Student: The target is a STAS domain-containing protein from Chloroflexota, with this sequence: MSAEFQITVSKQQGRVPVTVLHLQGDVIDANSYGQLEAQVQAVYEAGARNVLLDLTKVKYISSAGLRALHSIFLLLRGDTLAESDQVMKKGLMDGTFKSPHLKLLNPSPTVMETLRTMGFDMFLEVHRNLKDAVASF

The starting minibinder is: SPEEERLRKIAAIIFFAEFDAEEADALMAVVNGEITAEEFREILKEEFLELFSDEDDPEELFEELVKYLESRR

Co-folded model of the target and the binder:
């Protein structure tokens, strides 16, 4: 197992409860992105609905990490079974897909460039300050 | 630019459509220099043309995506 990838969970109270997942290490292989998906599922089953991913200590994100972000976005949005590829395509092109329930904190410049290159920054909010991020929910 | 913004949206659509993991991963593989443009075409082009068949020129759009990804290396 990789001792380098870890997730710690904390809770912050803004206007609504926010669950903060503090990630440490790279999100690049089956162990790391699978752990992230499993942790979000676990907090979701415990009642969490607003998740902030703290990327302060994440060095870069792989394509598998991006697929994990997509899966988490869909889980927290709560209505994915009703949408076809064409509906999702229109929503992305129109800018009507938003992510009020999944937000990002402190991506490195490398992680931010990956997010921008693949268009994820167009619907995932990126914050540089924990207080501001919590307040944004 | 408006053209780059369109291509960024297209990349995100590929991750959200039901392309398989190998197909979605191919985008970053081009950016990382891990596969060639020709390998990328072999992996993704047919499904891309199907998903974007409502575009005026989906083959041209696909080639613009390839150029975009290569520019991000």
């Amino acid at each position: 197992m990789s001792a380098e990838f870890q997730i710690t969970v904390s809770k912050q109270q803004g206007r609504v409860p926010v669950t903060v997942l503090h990630l440490q290490g790279d999100v690049i292989d089956a162990n790391s992105y699978g752990q992230l998906e499993a942790q979000v599922q676990a907090v979701y089953e415990a009642g969490a609905r607003n998740v902030l991913l703290d990327l302060t200590k994440v060095k870069y994100i792989s394509s598998a990490g991006l697929r994990a972000l997509h899966s988490i976005f869909l889980l927290l949005r709560g209505d994915t079974l009703a949408e076809s590829d064409q509906v999702m395509k229109k929503g992305l092109m129109d800018g009507t897909f938003k992510s009020p329930h999944l937000k990002l904190l402190n991506p490195s410049p490398t992680v931010m460039e990956t997010l921008r290159t693949m268009g994820f920054d167009m619907f995932l909010e990126v914050h540089r300050n924990l207080k501001d991020a919590v307040a944004s929910f | 630019s408006p053209e780059e913004e369109r291509l960024r949206k297209i990349a995100a659509i590929i991750f959200f459509a039901e392309f398989d993991a190998e197909e979605a991963d191919a985008l970053m593989a081009v950016v990382n220099g891990e596969i060639t443009a020709e390998e990328f075409r072999e992996i993704l082009k047919e499904e891309f043309l199907e998903l974007f068949s409502d575009e005026d020129d989906p083959e041209e759009l696909f080639e613009e995506l390839v150029k975009y990804l290569e520019s991000r290396r």

Tutor: Every structure and effect we discuss comes from a computed prediction of the interface, not a measurement.

Student: Will the target be bound less tightly after Phe16Tyr?

Tutor: Yes, less tightly, by prediction. Phe16, on the binder's first helix, sits among the target's His70, Phe73, Met88, Leu92 and Phe123. Tyrosine keeps those neighbors and adds Phe97, but its hydroxyl may be costly to bury in such oily surroundings.

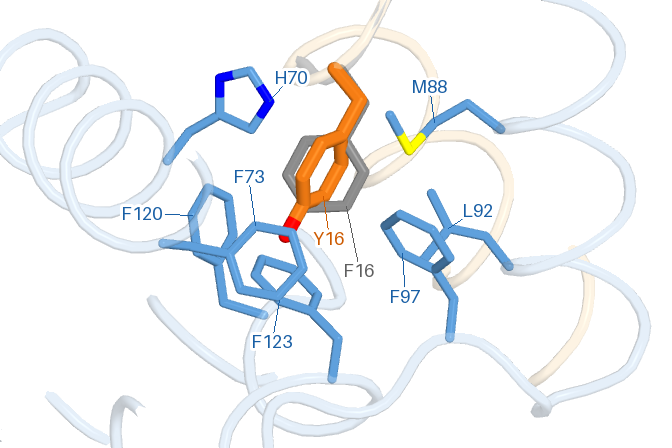
Phe16Tyr near the target's His70, Phe73 and Phe123, with the old side chain gray, the new one orange and target residues blue. Here and below, any dashes link polar atoms that lie close in one sampled model; a bond that most other predictions lack is treated as absent in the text.

Student: Do Phe15Arg and Val31Ile together sacrifice binding strength?

Tutor: Yes, predicted strength drops sharply. Phe15 lies against the target's Leu66, Arg67, Met118 and Phe120, while Val31, on the second helix, only grazes Thr117 and Met118. This candidate has no reliable placement. A positive charge among hydrophobic groups and beside Arg67 is a plausible cause, but the mutations cannot be separated.

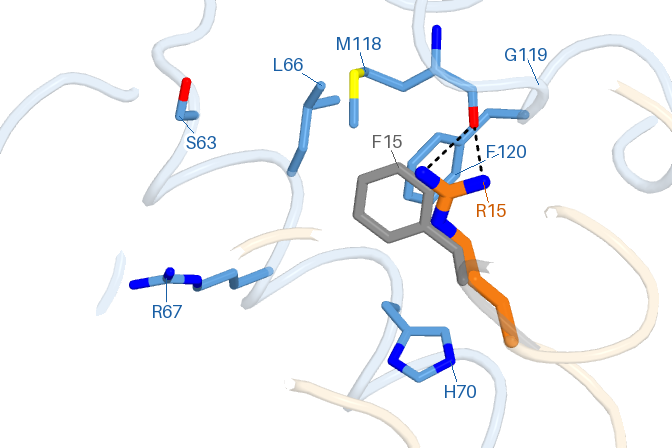
Phe15Arg with the target's Leu66, Arg67, Met118 and Phe120.

Student: How does Lys9Gln change affinity for the target?

Tutor: It probably lowers it. Lys9, on the first helix, rests on the target's Met93 and Met122 and hydrogen-bonds to the Met93 backbone. Glutamine keeps the packing without the bond. That loss may contribute here, though it does not make the bond indispensable.

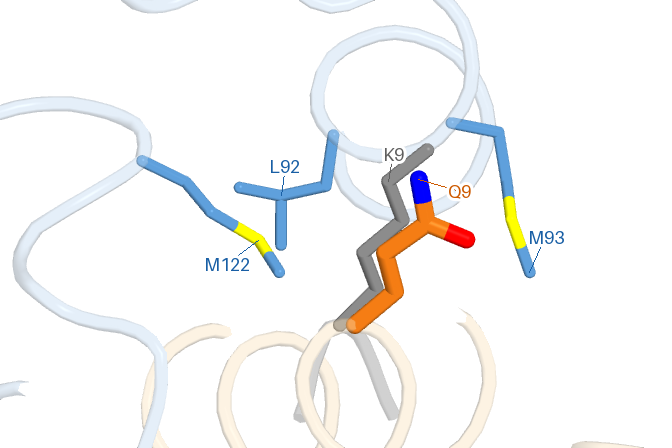
Lys9Gln with the target's Leu92, Met93 and Met122.

Student: If we make Phe15Tyr and Met28Arg, do we lose affinity?

Tutor: Yes, computed affinity falls steeply. Tyr15 gains contact with the target's His70 but leaves Leu66 and Arg67. Met28, on the second helix, covers the target's Ser63, Thr114 and Met118, whereas arginine keeps only Ser63. Both mutations bring polar groups to a largely nonpolar patch, so either could be responsible.

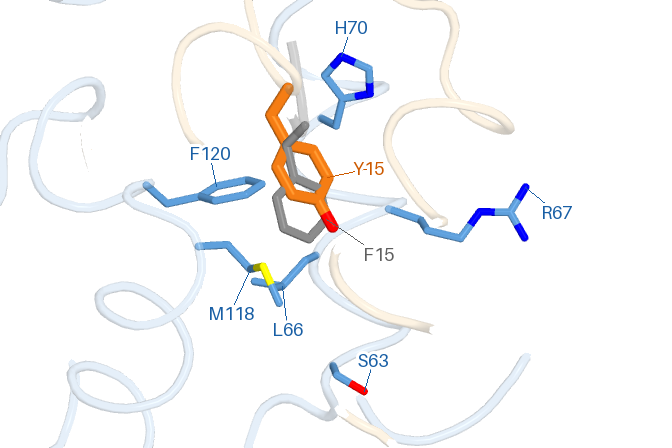
Phe15Tyr with the target's Leu66, Arg67, His70 and Phe120.

Student: Does the Lys9Leu variant bind less or more avidly than the template, our best design so far?

Tutor: Much less avidly, the prediction says. Leucine adds contact with the target's Leu92 but cannot bond to Met93. The binder's Ala12 also loses its backbone hydrogen bond to the target's Met118, and Phe15 leaves Leu66. This suggests that the helix settles differently, which may matter more than the extra hydrophobic contact.

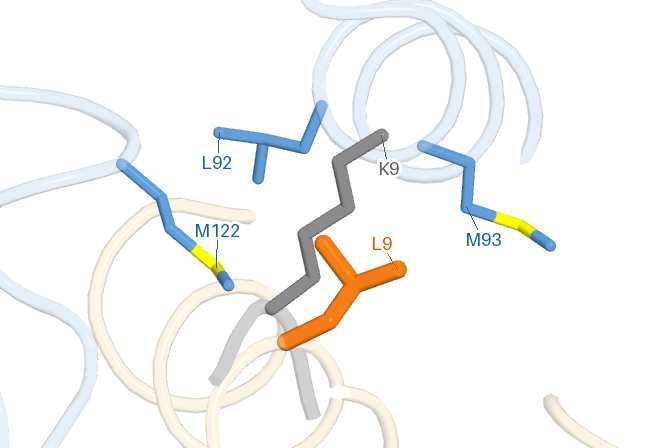
Lys9Leu with the target's Leu92, Met93 and Met122.

Student: Tell me plainly whether Tyr68Trp helps or harms binding.

Tutor: It harms predicted binding. Tyr68, on the fourth helix, leans on the target's Thr117 and hydrogen-bonds to its backbone. Tryptophan lacks the hydroxyl and hardly reaches Thr117, so a larger ring seems no substitute for a well-placed donor.

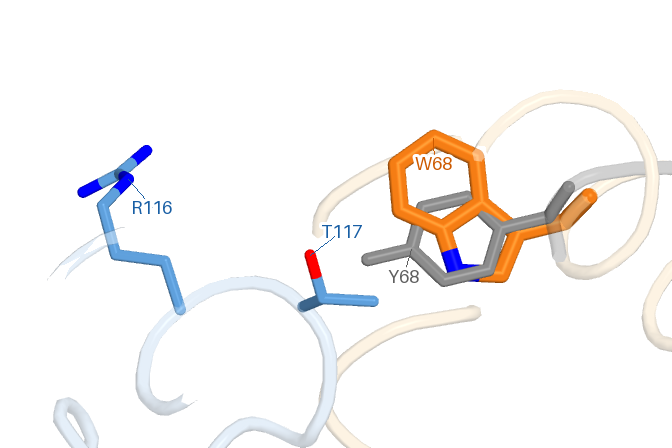
Tyr68Trp with the target's Arg116 and Thr117.

Student: Will the target be bound less tightly after Phe16Ala and Val31Tyr?

Tutor: Yes, far less tightly in the model. Ala16 gains a backbone bond to the target's Arg77 but loses His70 and Leu92. Tyr31 presses more closely on the target's Thr117 and Met118, while the binder's Ala11 and Ala12 lose their packing and backbone bond, respectively, with Met118. An underfilled pocket, crowding by tyrosine, or both could explain it.

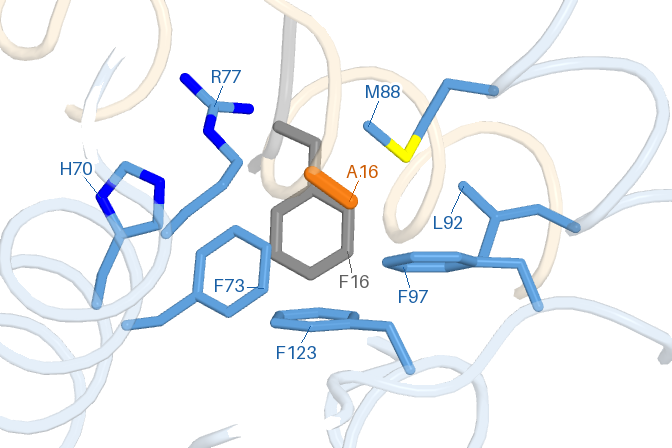
Phe16Ala with the target's His70, Phe73, Arg77 and Leu92.

Student: Do Glu18Asp and Tyr68Ala sacrifice binding strength?

Tutor: Yes, a great deal of predicted strength. Glu18, in the loop after the first helix, lies near the target's like-charged Asp85, and aspartate keeps that charge. Alanine removes the ring and hydroxyl that engage the target's Thr117. I suspect that loss, given the tryptophan result, but no dependable pose emerges and neither mutation is isolated.

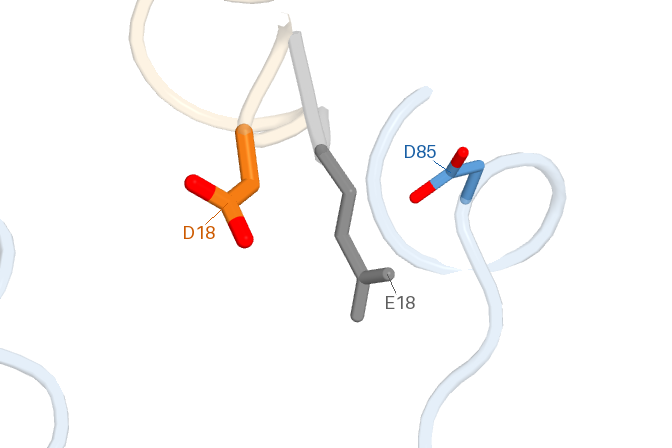
Glu18Asp near the target's Asp85, with the variant laid onto the earlier design's pose.

Student: How does Ala24Gln change affinity?

Tutor: It probably raises it. Ala24, on the second helix, just brushes the target's Ser63 and Arg67. Glutamine is long enough to lie against Arg67, and its amide suits a charged neighbor. The binder's Ala21 also gains a backbone bond to Arg67, while Phe15 reaches the target's Ser63 and Phe16 its Phe120, suggesting a snugger fit. This candidate becomes the template.

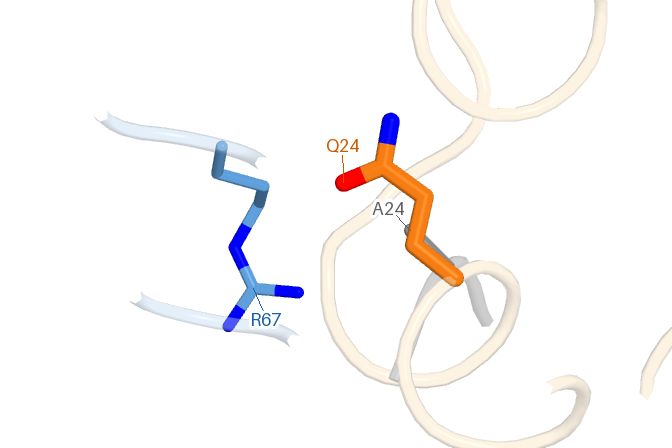
Ala24Gln with the target's Arg67.

Student: If we make Ile13Val and Leu51Phe, do we lose affinity?

Tutor: No, we are predicted to gain it. Val13, on the first helix, keeps isoleucine's contacts with the target's Lys89, Leu92 and Met93. Phe51, on the third, still rests on the target's Asp85 and Lys89, though backbone bonds to Gln86 and Lys89 disappear. Meanwhile, the binder's Ile10 meets Met93 and its Glu55 forms a salt bridge with Lys89. Those additions may explain the gain, but neither mutation earns sole credit. Both join the template.

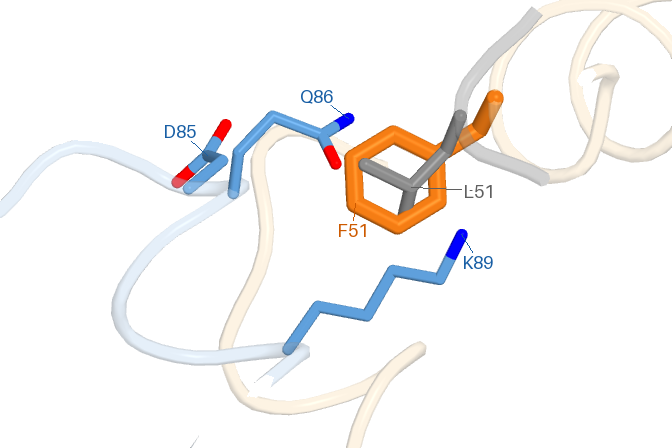
Leu51Phe with the target's Asp85, Gln86 and Lys89.

Student: Does the variant with Lys9Pro and Phe16Val bind less or more avidly than the template?

Tutor: About equally avidly, by prediction. Proline touches the target's Met93 and Met122 without the hydrogen bond. Valine retains the target's His70, Met88, Leu92 and Phe123 but loses Phe73, Phe97 and Phe120. The contacts do not explain this tolerance, especially as proline usually strains a helix. Apparently neither original side chain is essential in this combination, but the template stays unchanged.

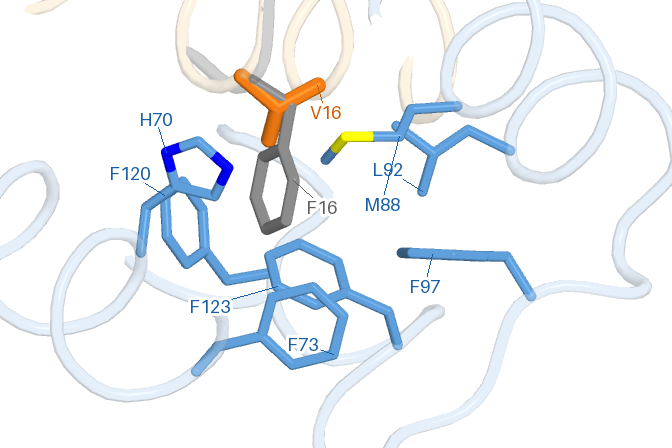
Phe16Val with the target's His70, Phe73, Met88, Leu92 and Phe123.

Student: Do Lys9Glu and Ala17Glu help or harm binding?

Tutor: They are expected to harm it. Glu9 keeps the target's Met122 but loses Met93, as does the neighboring Ile10. In the binder's loop, Ala17 touches the target's Asp85, so glutamate there brings like charges together. Lost packing and repulsion could each contribute.

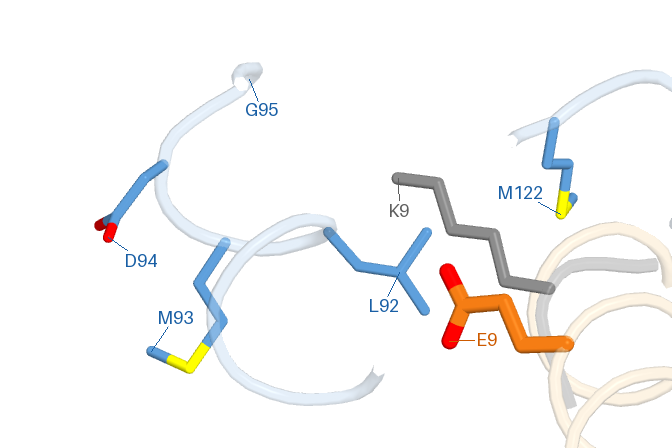
Lys9Glu with the target's Met93, Asp94 and Met122.

Student: Will the target be bound less tightly after Glu18Gln and Phe52Tyr?

Tutor: No, about as tightly in the model. Gln18 preserves the packing and backbone bond with the target's Asp85 while removing the like charge. Tyr52, on the third helix, rests on the target's Lys89 as phenylalanine does, but the binder's Glu55 loses its salt bridge there. The effects may be small or may cancel. Neither mutation is kept.

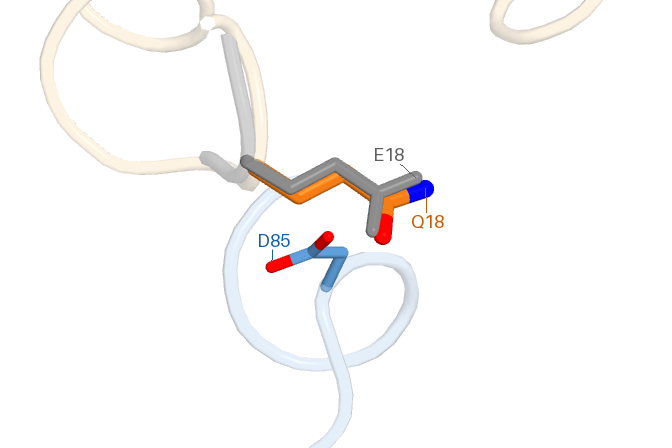
Glu18Gln with the target's Asp85.

Student: Does Ile10Asn sacrifice binding strength?

Tutor: Yes, predicted strength falls a long way. Ile10 lies against the target's Met93, which polar asparagine scarcely touches. The binder's Phe15 and Phe16 also lose the target's Ser63 and Phe120, respectively. Asparagine is a poor helix former, so it may unsettle the first helix as well as remove a hydrophobic contact.

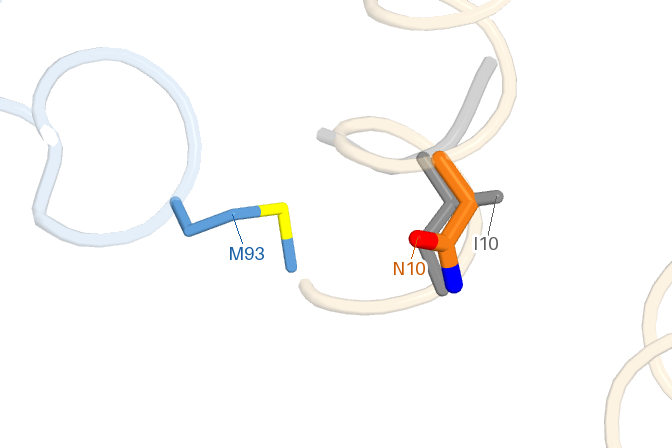
Ile10Asn with the target's Met93.

Student: How does Ala11Phe change affinity?

Tutor: It probably lowers it greatly. Ala11 sits against the target's Met118, right beside the backbone bond made by the binder's Ala12. With phenylalanine, no trustworthy pose is found. The likely reason is that so close an approach leaves no room for a ring.

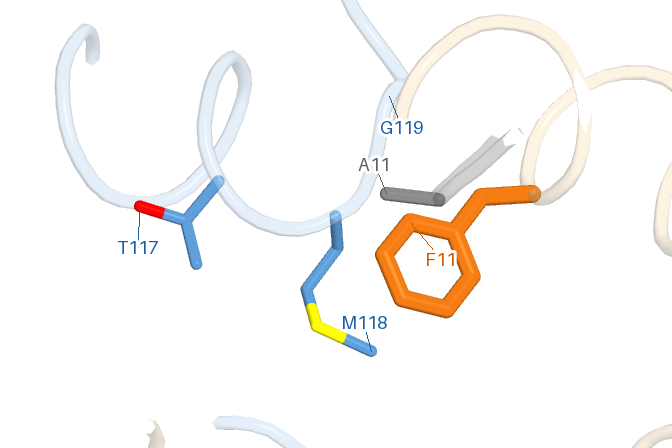
Ala11Phe with the target's Thr117, Met118 and Gly119.

Student: If we make Met28Ala, do we lose affinity?

Tutor: Yes, modelled affinity falls sharply. Methionine spans the target's Ser63, Thr114 and Met118, while alanine loses Thr114 and only skims the others. This single mutation suggests that the site needs a long nonpolar side chain, which also fits the earlier candidate containing Arg28.

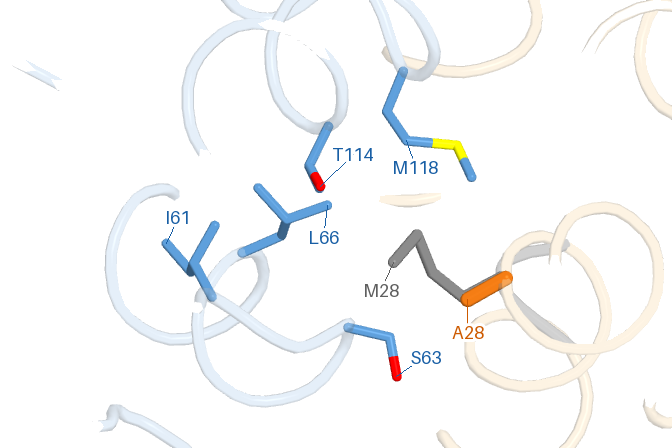
Met28Ala with the target's Ser63, Thr114 and Met118.

Student: Does the variant with Glu5Pro and Asp54Phe bind less or more avidly than the template?

Tutor: Less avidly, by prediction. Glu5, early in the first helix, rests on the target's Met122, and proline nearly loses that contact. Asp54, in the loop after the third helix, forms a salt bridge with the target's Lys89, whereas phenylalanine finds no lasting partner. The binder's Lys9 and Ile10 also leave the target's Met93. Either mutation could account for the decline.

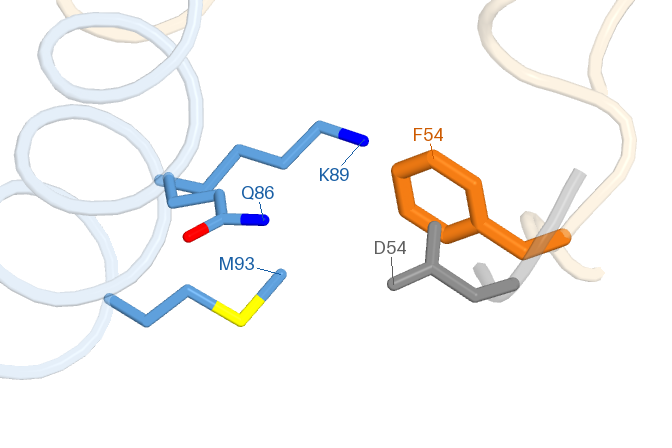
Asp54Phe with the target's Gln86, Lys89 and Met93.

Student: Which design comes out best overall?

Tutor: The one carrying Ile13Val, Ala24Gln and Leu51Phe, which has a confidently predicted interface and is expected to bind better than the start: SPEEERLRKIAAVIFFAEFDAEEQDALMAVVNGEITAEEFREILKEEFLEFFSDEDDPEELFEELVKYLESRR

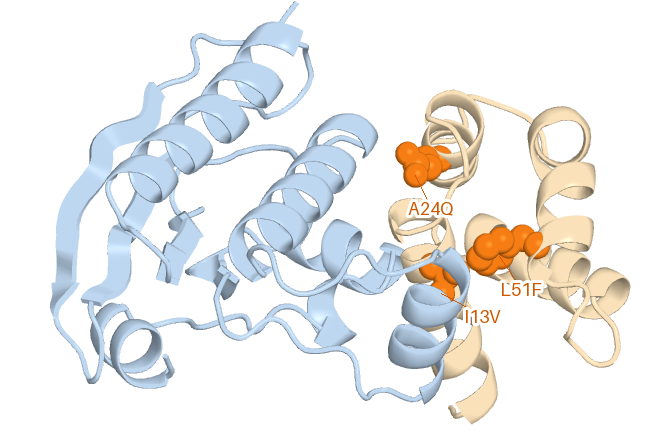
The final complex, with the target pale blue, the binder pale orange and side chains that differ from the start as orange spheres.

Student: What does this target want from a binder?

Tutor: The predictions favor a nonpolar center. The binder's Phe15 and Met28 cover the patch around the target's Met118, with small Ala11 and Ala12 close against it. Ile10 and Val13 meet the target's Met93, and Phe16 occupies the neighboring hydrophobic pocket. Lysine is favored at binder position 9, although Pro9 and Val16 are tolerated together.

Around that center, they favor matched polar partners: the binder's Gln24 and Asp25 for the target's Arg67, Tyr68 for the Thr117 backbone, and Asp54 and Glu55 for Lys89, where Phe51 and Phe52 also rest. The salt bridges from the binder's Arg8 and Arg72 to the target's Asp121 and Glu113 persist, but remain untested.

They disfavor bulk at binder position 11, shortening Met28, replacing Tyr68, and polar groups at positions 10 and 16. Paired mutations also caution, less certainly, against polar groups at 15 and 28 and extra negative charge beside the target's Asp85.